Scientist: The target is an almond (Prunus dulcis) protein annotated as a predicted coiled-coil: MAEHKVQNKYHARDLDPSKLPKGRKPKNQQKKVCMMLPMSICCNTCGNYISEGTKFNSRKEDAAGENYFGEQILRFYFKCTKCSVELVMKTDLQNSDYVVEAGARRNFEP

The starting nanobody, numbered sequentially along its chain, is: QVQLQESGGGLVQAGGSLRLSCAASEHISSLYRMGWFRQAPGKEREFVAAIRWSDGSTYYADSVKGRFTISRDNAKRTQYLQMSSLKPEDTAVYYCAAALKGPKYYPGLFKIYWGQGTQVTVSS

Every structure and binding outcome here is a computed prediction, not a measurement. What does the binder change I112R do?

Colleague: Predicted binding is weaker. Ile112 in CDR3 rests against the target's Tyr68 and Phe69, whereas arginine only grazes Tyr68. Binder residues Arg33, Ala50 and Ala97 also lose contact with Phe69, so a long, charged side chain seems ill suited to this aromatic patch.

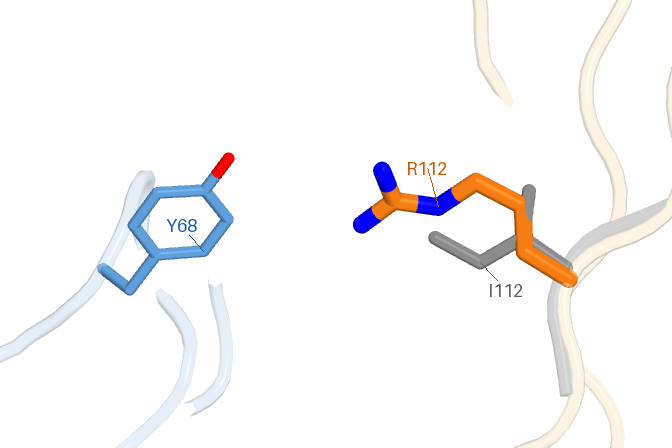
I112R beside target Tyr68, with the old binder overlaid on the new pose, the old side chain gray, the new one orange and the target blue. Dashes in these pictures mark polar contacts in a single prediction; the text goes by what most predictions agree on, which may be fewer bonds.

Scientist: And Y59T, in CDR2?

Colleague: This mutant ranks higher and becomes the parent for further changes. Tyrosine and threonine both touch the target's Gly70, so the contacts don't explain the gain. A smaller side chain may simply fit more easily against that loop.

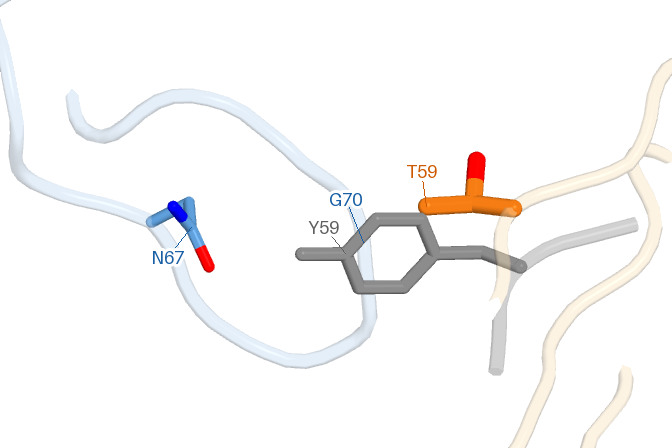
Y59T beside target Asn67 and Gly70.

Scientist: What about Y105D+Y106T+L109A+F110L, all in CDR3?

Colleague: The modelled interface deteriorates. Backbone hydrogen bonds survive, but each smaller side chain covers less of the target. Binder position 105 gives up Cys34, Met35 and Lys55; 106 gives up Met36 and Pro38; 109 keeps only Tyr98; and 110 leaves Phe69 and Glu71. Lost packing is the likely cost, though no single change can be blamed.

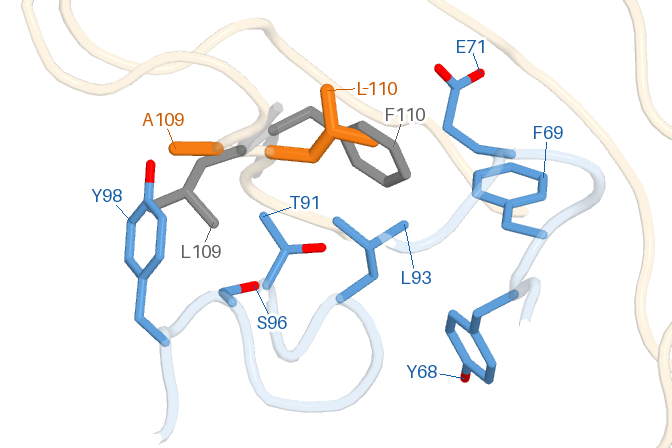
F110L and L109A among target Phe69, Glu71, Leu93 and Tyr98.

Scientist: How does L31S+R52N+Y106T+F110Y fare?

Colleague: It ranks far lower. Position 31 in CDR1 has no lasting contact either way, but replacing Arg52 in CDR2 removes a salt bridge to the target's Glu71, and the binder's Tyr32 lets go of that glutamate too. Thr106 only skims target Met36 and Tyr98, without its backbone hydrogen bond, while Tyr110 loses target Leu93. Both polar and hydrophobic parts of the site appear to suffer.

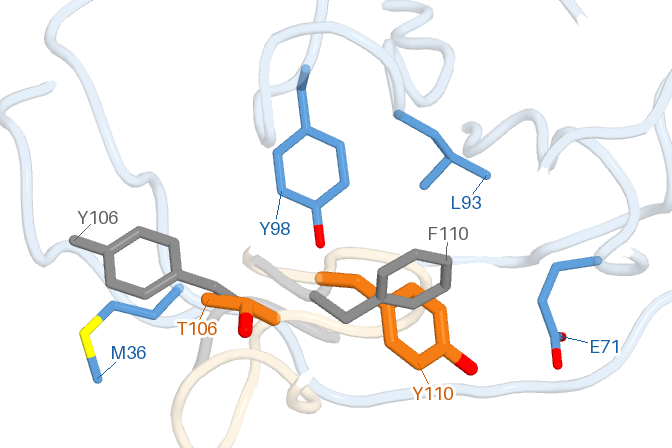
F110Y and Y106T near target Met36, Glu71, Leu93 and Tyr98, with the old binder overlaid on the new pose.

Scientist: What happens with I112L?

Colleague: It is predicted to be neutral, so the parent keeps isoleucine. Leucine meets the same target residues, Tyr68 and Phe69, as might be expected of an equally large, equally hydrophobic isomer.

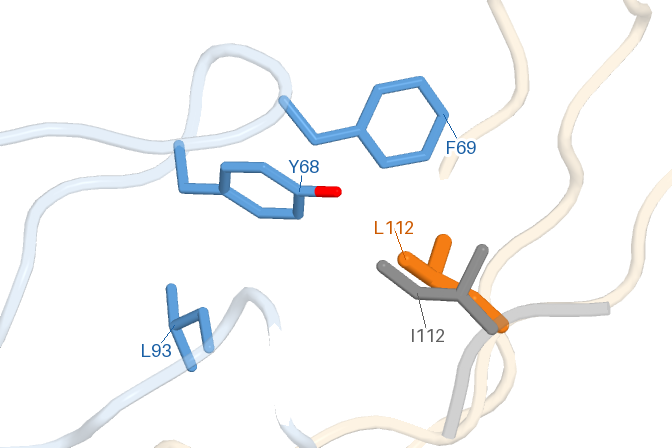
I112L beside target Tyr68, Phe69 and Leu93.

Scientist: And Y32S+Y105E+L109V+F110R?

Colleague: Predicted binding is about the same, and the parent stays. Ser32 loses tyrosine's hydrogen bond to target Glu71, and Glu105 retains only target Met36, including their backbone hydrogen bond. Val109 preserves leucine's contacts. Arg110 trades hydrophobic packing for a salt bridge to Glu71, while the binder's Arg33 gains a hydrogen bond to the backbone of target Gly70. Gains may offset losses, or the lost ring contacts may matter little.

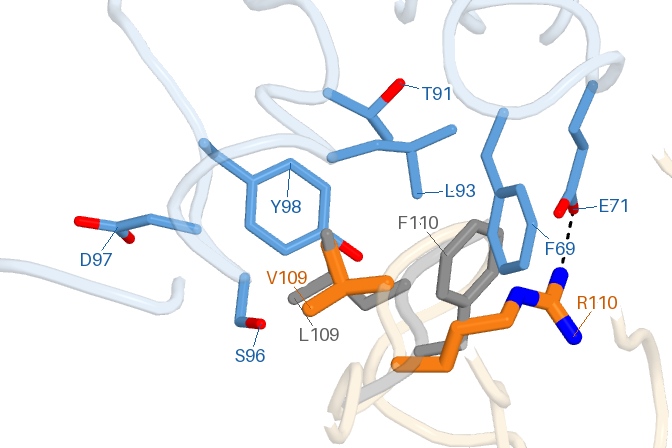
L109V and F110R among target Glu71, Thr91, Ser96 and Tyr98.

Scientist: What does R33K+R52Y+Y106L+F110G give?

Colleague: This mutant is predicted to bind much more weakly. Lys33 in CDR1 keeps a salt bridge to target Glu71, but Tyr52 offers only a hydrogen bond in place of another. Leu106 loses target Met36 and the backbone hydrogen bond to Tyr98, and Gly110 has no side chain to pack. Contacts with target Gly70, Lys55 and Thr91 disappear elsewhere, suggesting a widespread loosening.

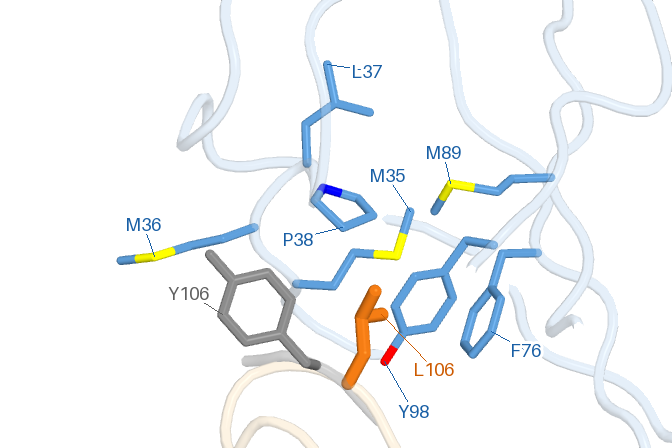
Y106L near target Met36, Pro38 and Tyr98.

Scientist: How about G35S+P107K?

Colleague: The pair is predicted to be strongly deleterious. In the parent, Gly35 in CDR1 brushes the target's Phe69, and Pro107 in CDR3 nestles against target Val33, Met35 and Phe76. The mutant cannot be placed reliably, so its contacts are unknown. Lysine may bring charge into a hydrophobic patch and relax the loop, or serine may crowd Phe69.

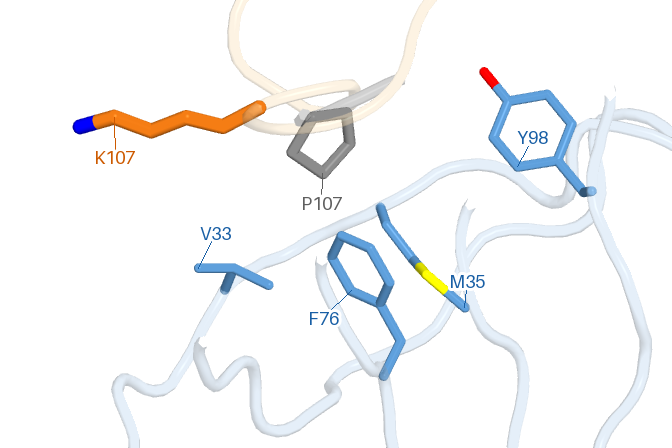
P107K with target Val33, Met35, Phe76 and Tyr98.

Scientist: What does F110V do by itself?

Colleague: The ranking hardly moves, and phenylalanine is retained. Valine gives up the ring's contacts with target Phe69, Glu71 and Leu93, and neighbouring Leu109 loses target Thr91, yet the backbone hydrogen bond to target Ser96 persists. The ring at 110 therefore looks dispensable, despite all it touches.

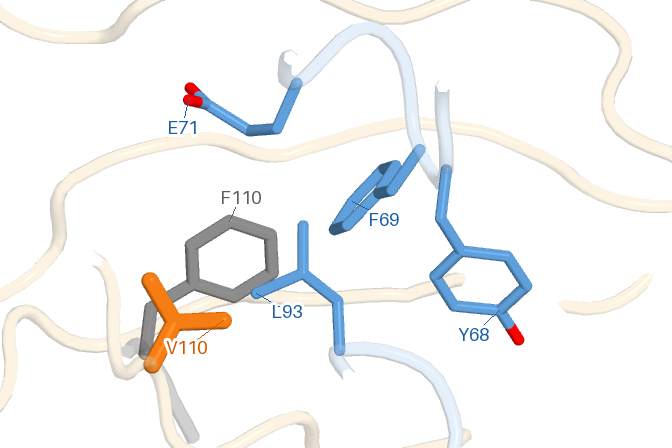
F110V beside target Tyr68, Phe69, Glu71 and Leu93.

Scientist: And T59Y+F110Y?

Colleague: Predicted binding is much weaker. Tyr59 still touches target Gly70, but it undoes an earlier gain. Tyr110 keeps only target Glu71, losing Phe69, Leu93 and the backbone hydrogen bond to Ser96. Since valine preserves that bond, the added hydroxyl may be displacing the loop, although the two changes cannot be separated here.

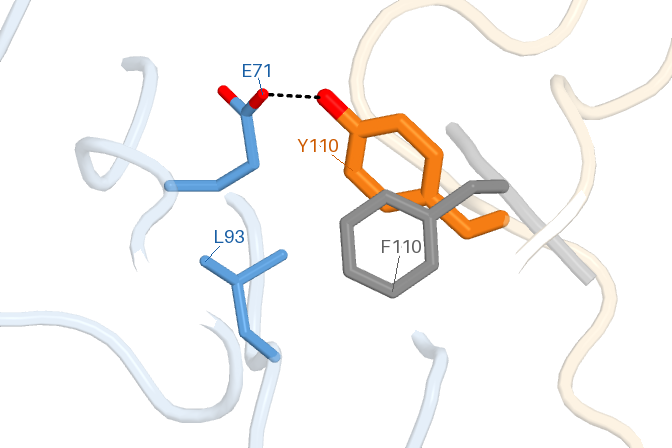
F110Y near target Glu71 and Leu93, with the old binder overlaid on the new pose.

Scientist: What about A50L, in CDR2?

Colleague: The modelled interface deteriorates sharply. Leucine touches the target's Phe69 as alanine does, but framework residues Phe37 and Phe47 lose target Tyr68 and Phe69 respectively, and Thr59 loses target Gly70. New contacts from the binder's Arg33 and Phe110 don't compensate. Ala50 seems to line a pocket for Phe69 at a point with no spare room.

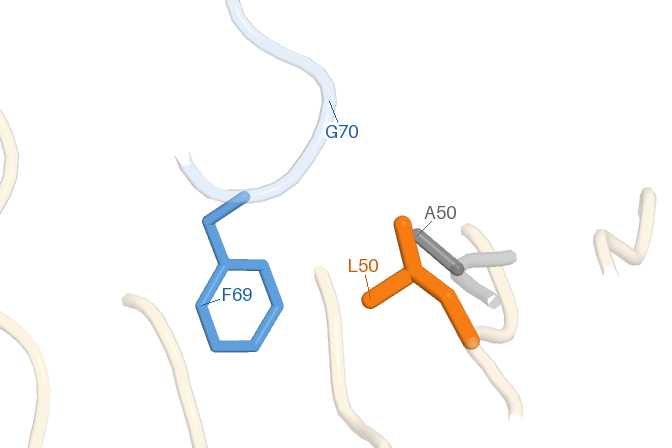
A50L beside target Phe69 and Gly70.

Scientist: How does S57I+A99L+K111N+I112L compare?

Colleague: It is predicted to bind more tightly, and all four changes pass into the parent. In CDR3, Leu99 offers target Phe69 a larger hydrophobic side chain, while Phe110 withdraws from that ring. Leu112 keeps target Tyr68 and Phe69 and adds Gln94 and a backbone hydrogen bond to Ser96. Before and after, position 57 has no stable contact and 111 only grazes Ser96. I112L alone is neutral, so the gain presumably needs another change, perhaps Leu99, or the combination.

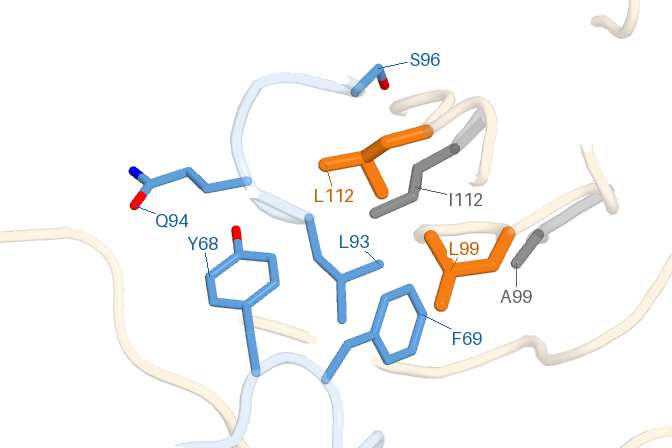
I112L and A99L among target Tyr68, Phe69, Gln94 and Ser96.

Scientist: What is the result for R33F+G108R?

Colleague: It ranks far below the parent. No dependable binding arrangement emerges, so any explanation rests on the old contacts. Phenylalanine cannot reproduce Arg33's salt bridge to target Glu71. Gly108 in CDR3 lies close to target Leu74, Thr91 and Leu93, where a bulky arginine may not fit.

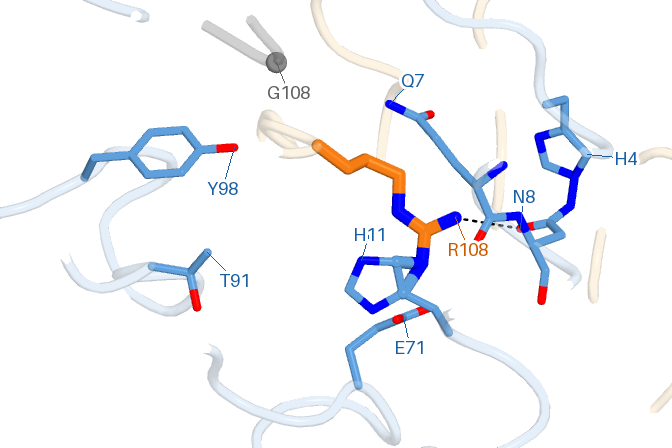
G108R with target residues including Glu71, Thr91 and Tyr98.

Scientist: And S30G+T59Y+L99A+L112I?

Colleague: Together they are predicted to be highly deleterious. Ile112 loses target Gln94 and the backbone hydrogen bond to Ser96. Tyr59 and Ala99 still reach target Gly70 and Phe69 respectively, and position 30 stays without a firm contact. The binder's Tyr105 and Leu109 even gain contacts, so the size of the drop is only partly explained. Three changes restore starting residues, which suggests that Thr59, Leu99 and Leu112 matter as a group.

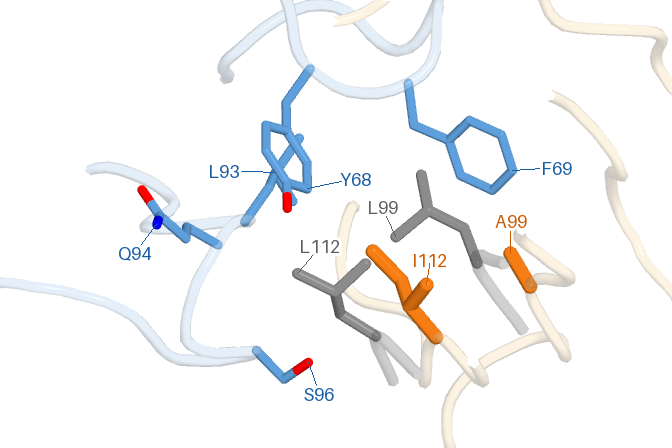
L112I and L99A among target Tyr68, Phe69, Gln94 and Ser96.

Scientist: What does K101A do?

Colleague: Predicted binding is essentially unchanged, and the parent keeps lysine. Neither side chain at this CDR3 position engages the target consistently, so its charge seems to contribute little.

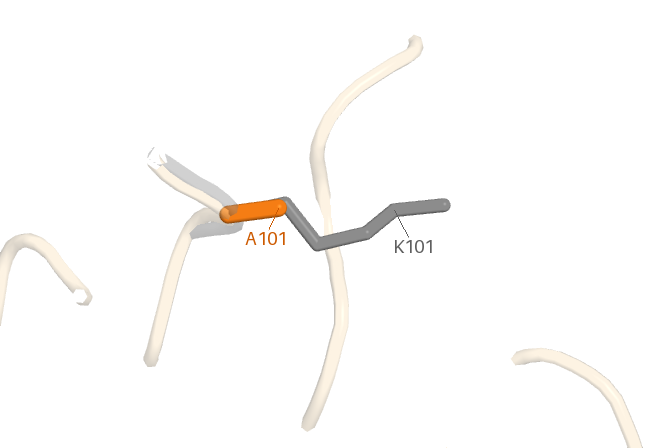
K101A, with no target residue near enough to show.

Scientist: How about R33M+G108M?

Colleague: This mutant is predicted to bind far more weakly. Met33 touches target Glu71 but loses the salt bridge and the contact with Phe69, while Met108 presses against target Leu74. Although the binder's Tyr106 gains target Leu37, Tyr105 loses target Met35, Lys55 and its backbone hydrogen bond with Met36. The missing charge, a CDR3 shifted by added bulk, or both could be responsible.

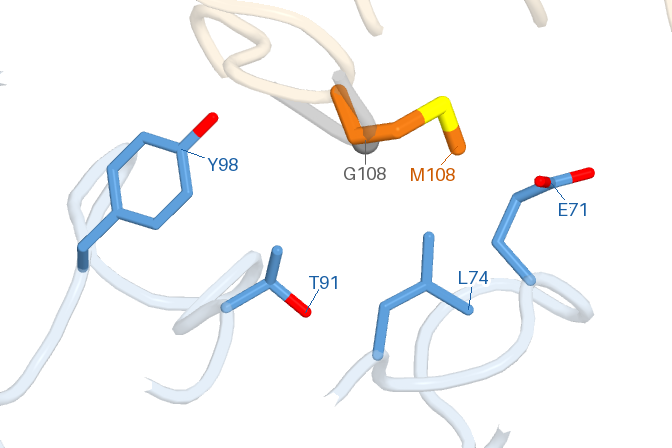
G108M near target Glu71, Leu74, Thr91 and Tyr98.

Scientist: And Y32H+L109I?

Colleague: The modelled interface improves, making this the parent. His32 in CDR1 preserves tyrosine's hydrogen bond and packing with target Glu71, and Arg33 now lies against that glutamate too. Ile109 reaches target Thr91 and Ser96 as well as Asp97 and Tyr98, so its branching may suit that surface. Meanwhile, binder Tyr105 loses target Met35, and Leu112 its hydrogen bond to Ser96. Neither change can be credited alone.

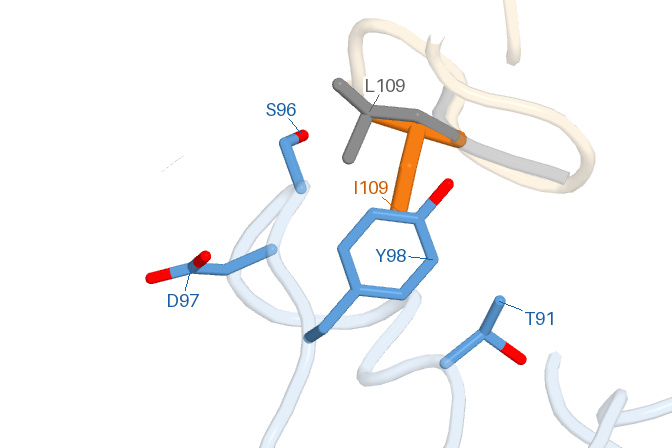
L109I against target Thr91, Ser96, Asp97 and Tyr98.

Scientist: What about M34F, in CDR1?

Colleague: It ranks about level with the parent and is not kept. Either residue only brushes the target's Phe69, and the binder's Arg33 loses its contact with that ring at no evident cost.

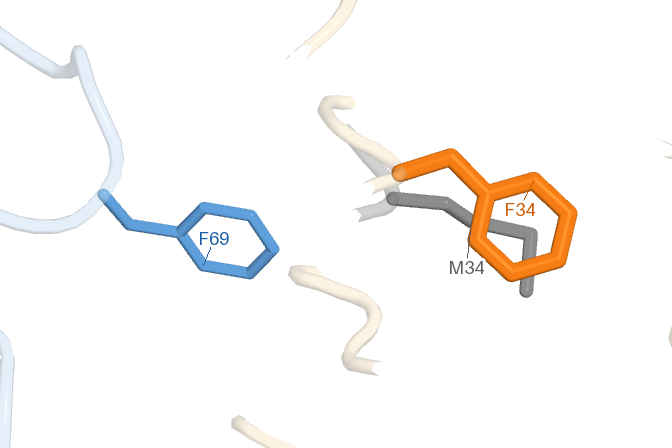
M34F near target Phe69.

Scientist: Which design ranks highest overall?

Colleague: The one carrying Y32H+S57I+Y59T+A99L+L109I+K111N+I112L. It ranks far above the starting nanobody, and its interface is predicted with confidence. Its sequence is: QVQLQESGGGLVQAGGSLRLSCAASEHISSLHRMGWFRQAPGKEREFVAAIRWSDGITTYADSVKGRFTISRDNAKRTQYLQMSSLKPEDTAVYYCAALLKGPKYYPGIFNLYWGQGTQVTVSS

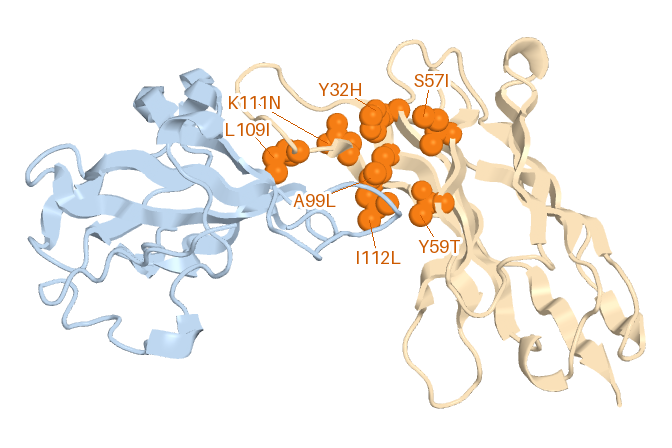
The whole final complex, with the target pale blue, the binder pale orange and side chains that differ from the start as orange spheres.

Scientist: So what does this target want from a binder?

Colleague: The predictions favor a hydrophobic pocket around the target's Phe69, built from binder Phe37, Phe47, Ala50, Ala97, Leu99 and Leu112, with a small residue at 50 and an aliphatic one at 112. Beside target Gly70, they prefer threonine to tyrosine at 59. The target's Glu71 appears best served by arginines at binder positions 33 and 52, supported by a hydrogen-bonding residue at 32.

Along CDR3, they favor backbone hydrogen bonds to target Met36, Ser96 and Tyr98, with binder Tyr106 and Pro107 covering hydrophobic surface, glycine at 108 and a branched aliphatic residue at 109. The side chains at 101, 105 and 110 look more adaptable.

They argue most directly against leucine at 50 and arginine at 112. Replacing the binder's Arg33, Arg52, Tyr106 or Pro107, enlarging Gly108, or putting tyrosine at 110 also looks unfavorable, though that evidence comes only from combined changes.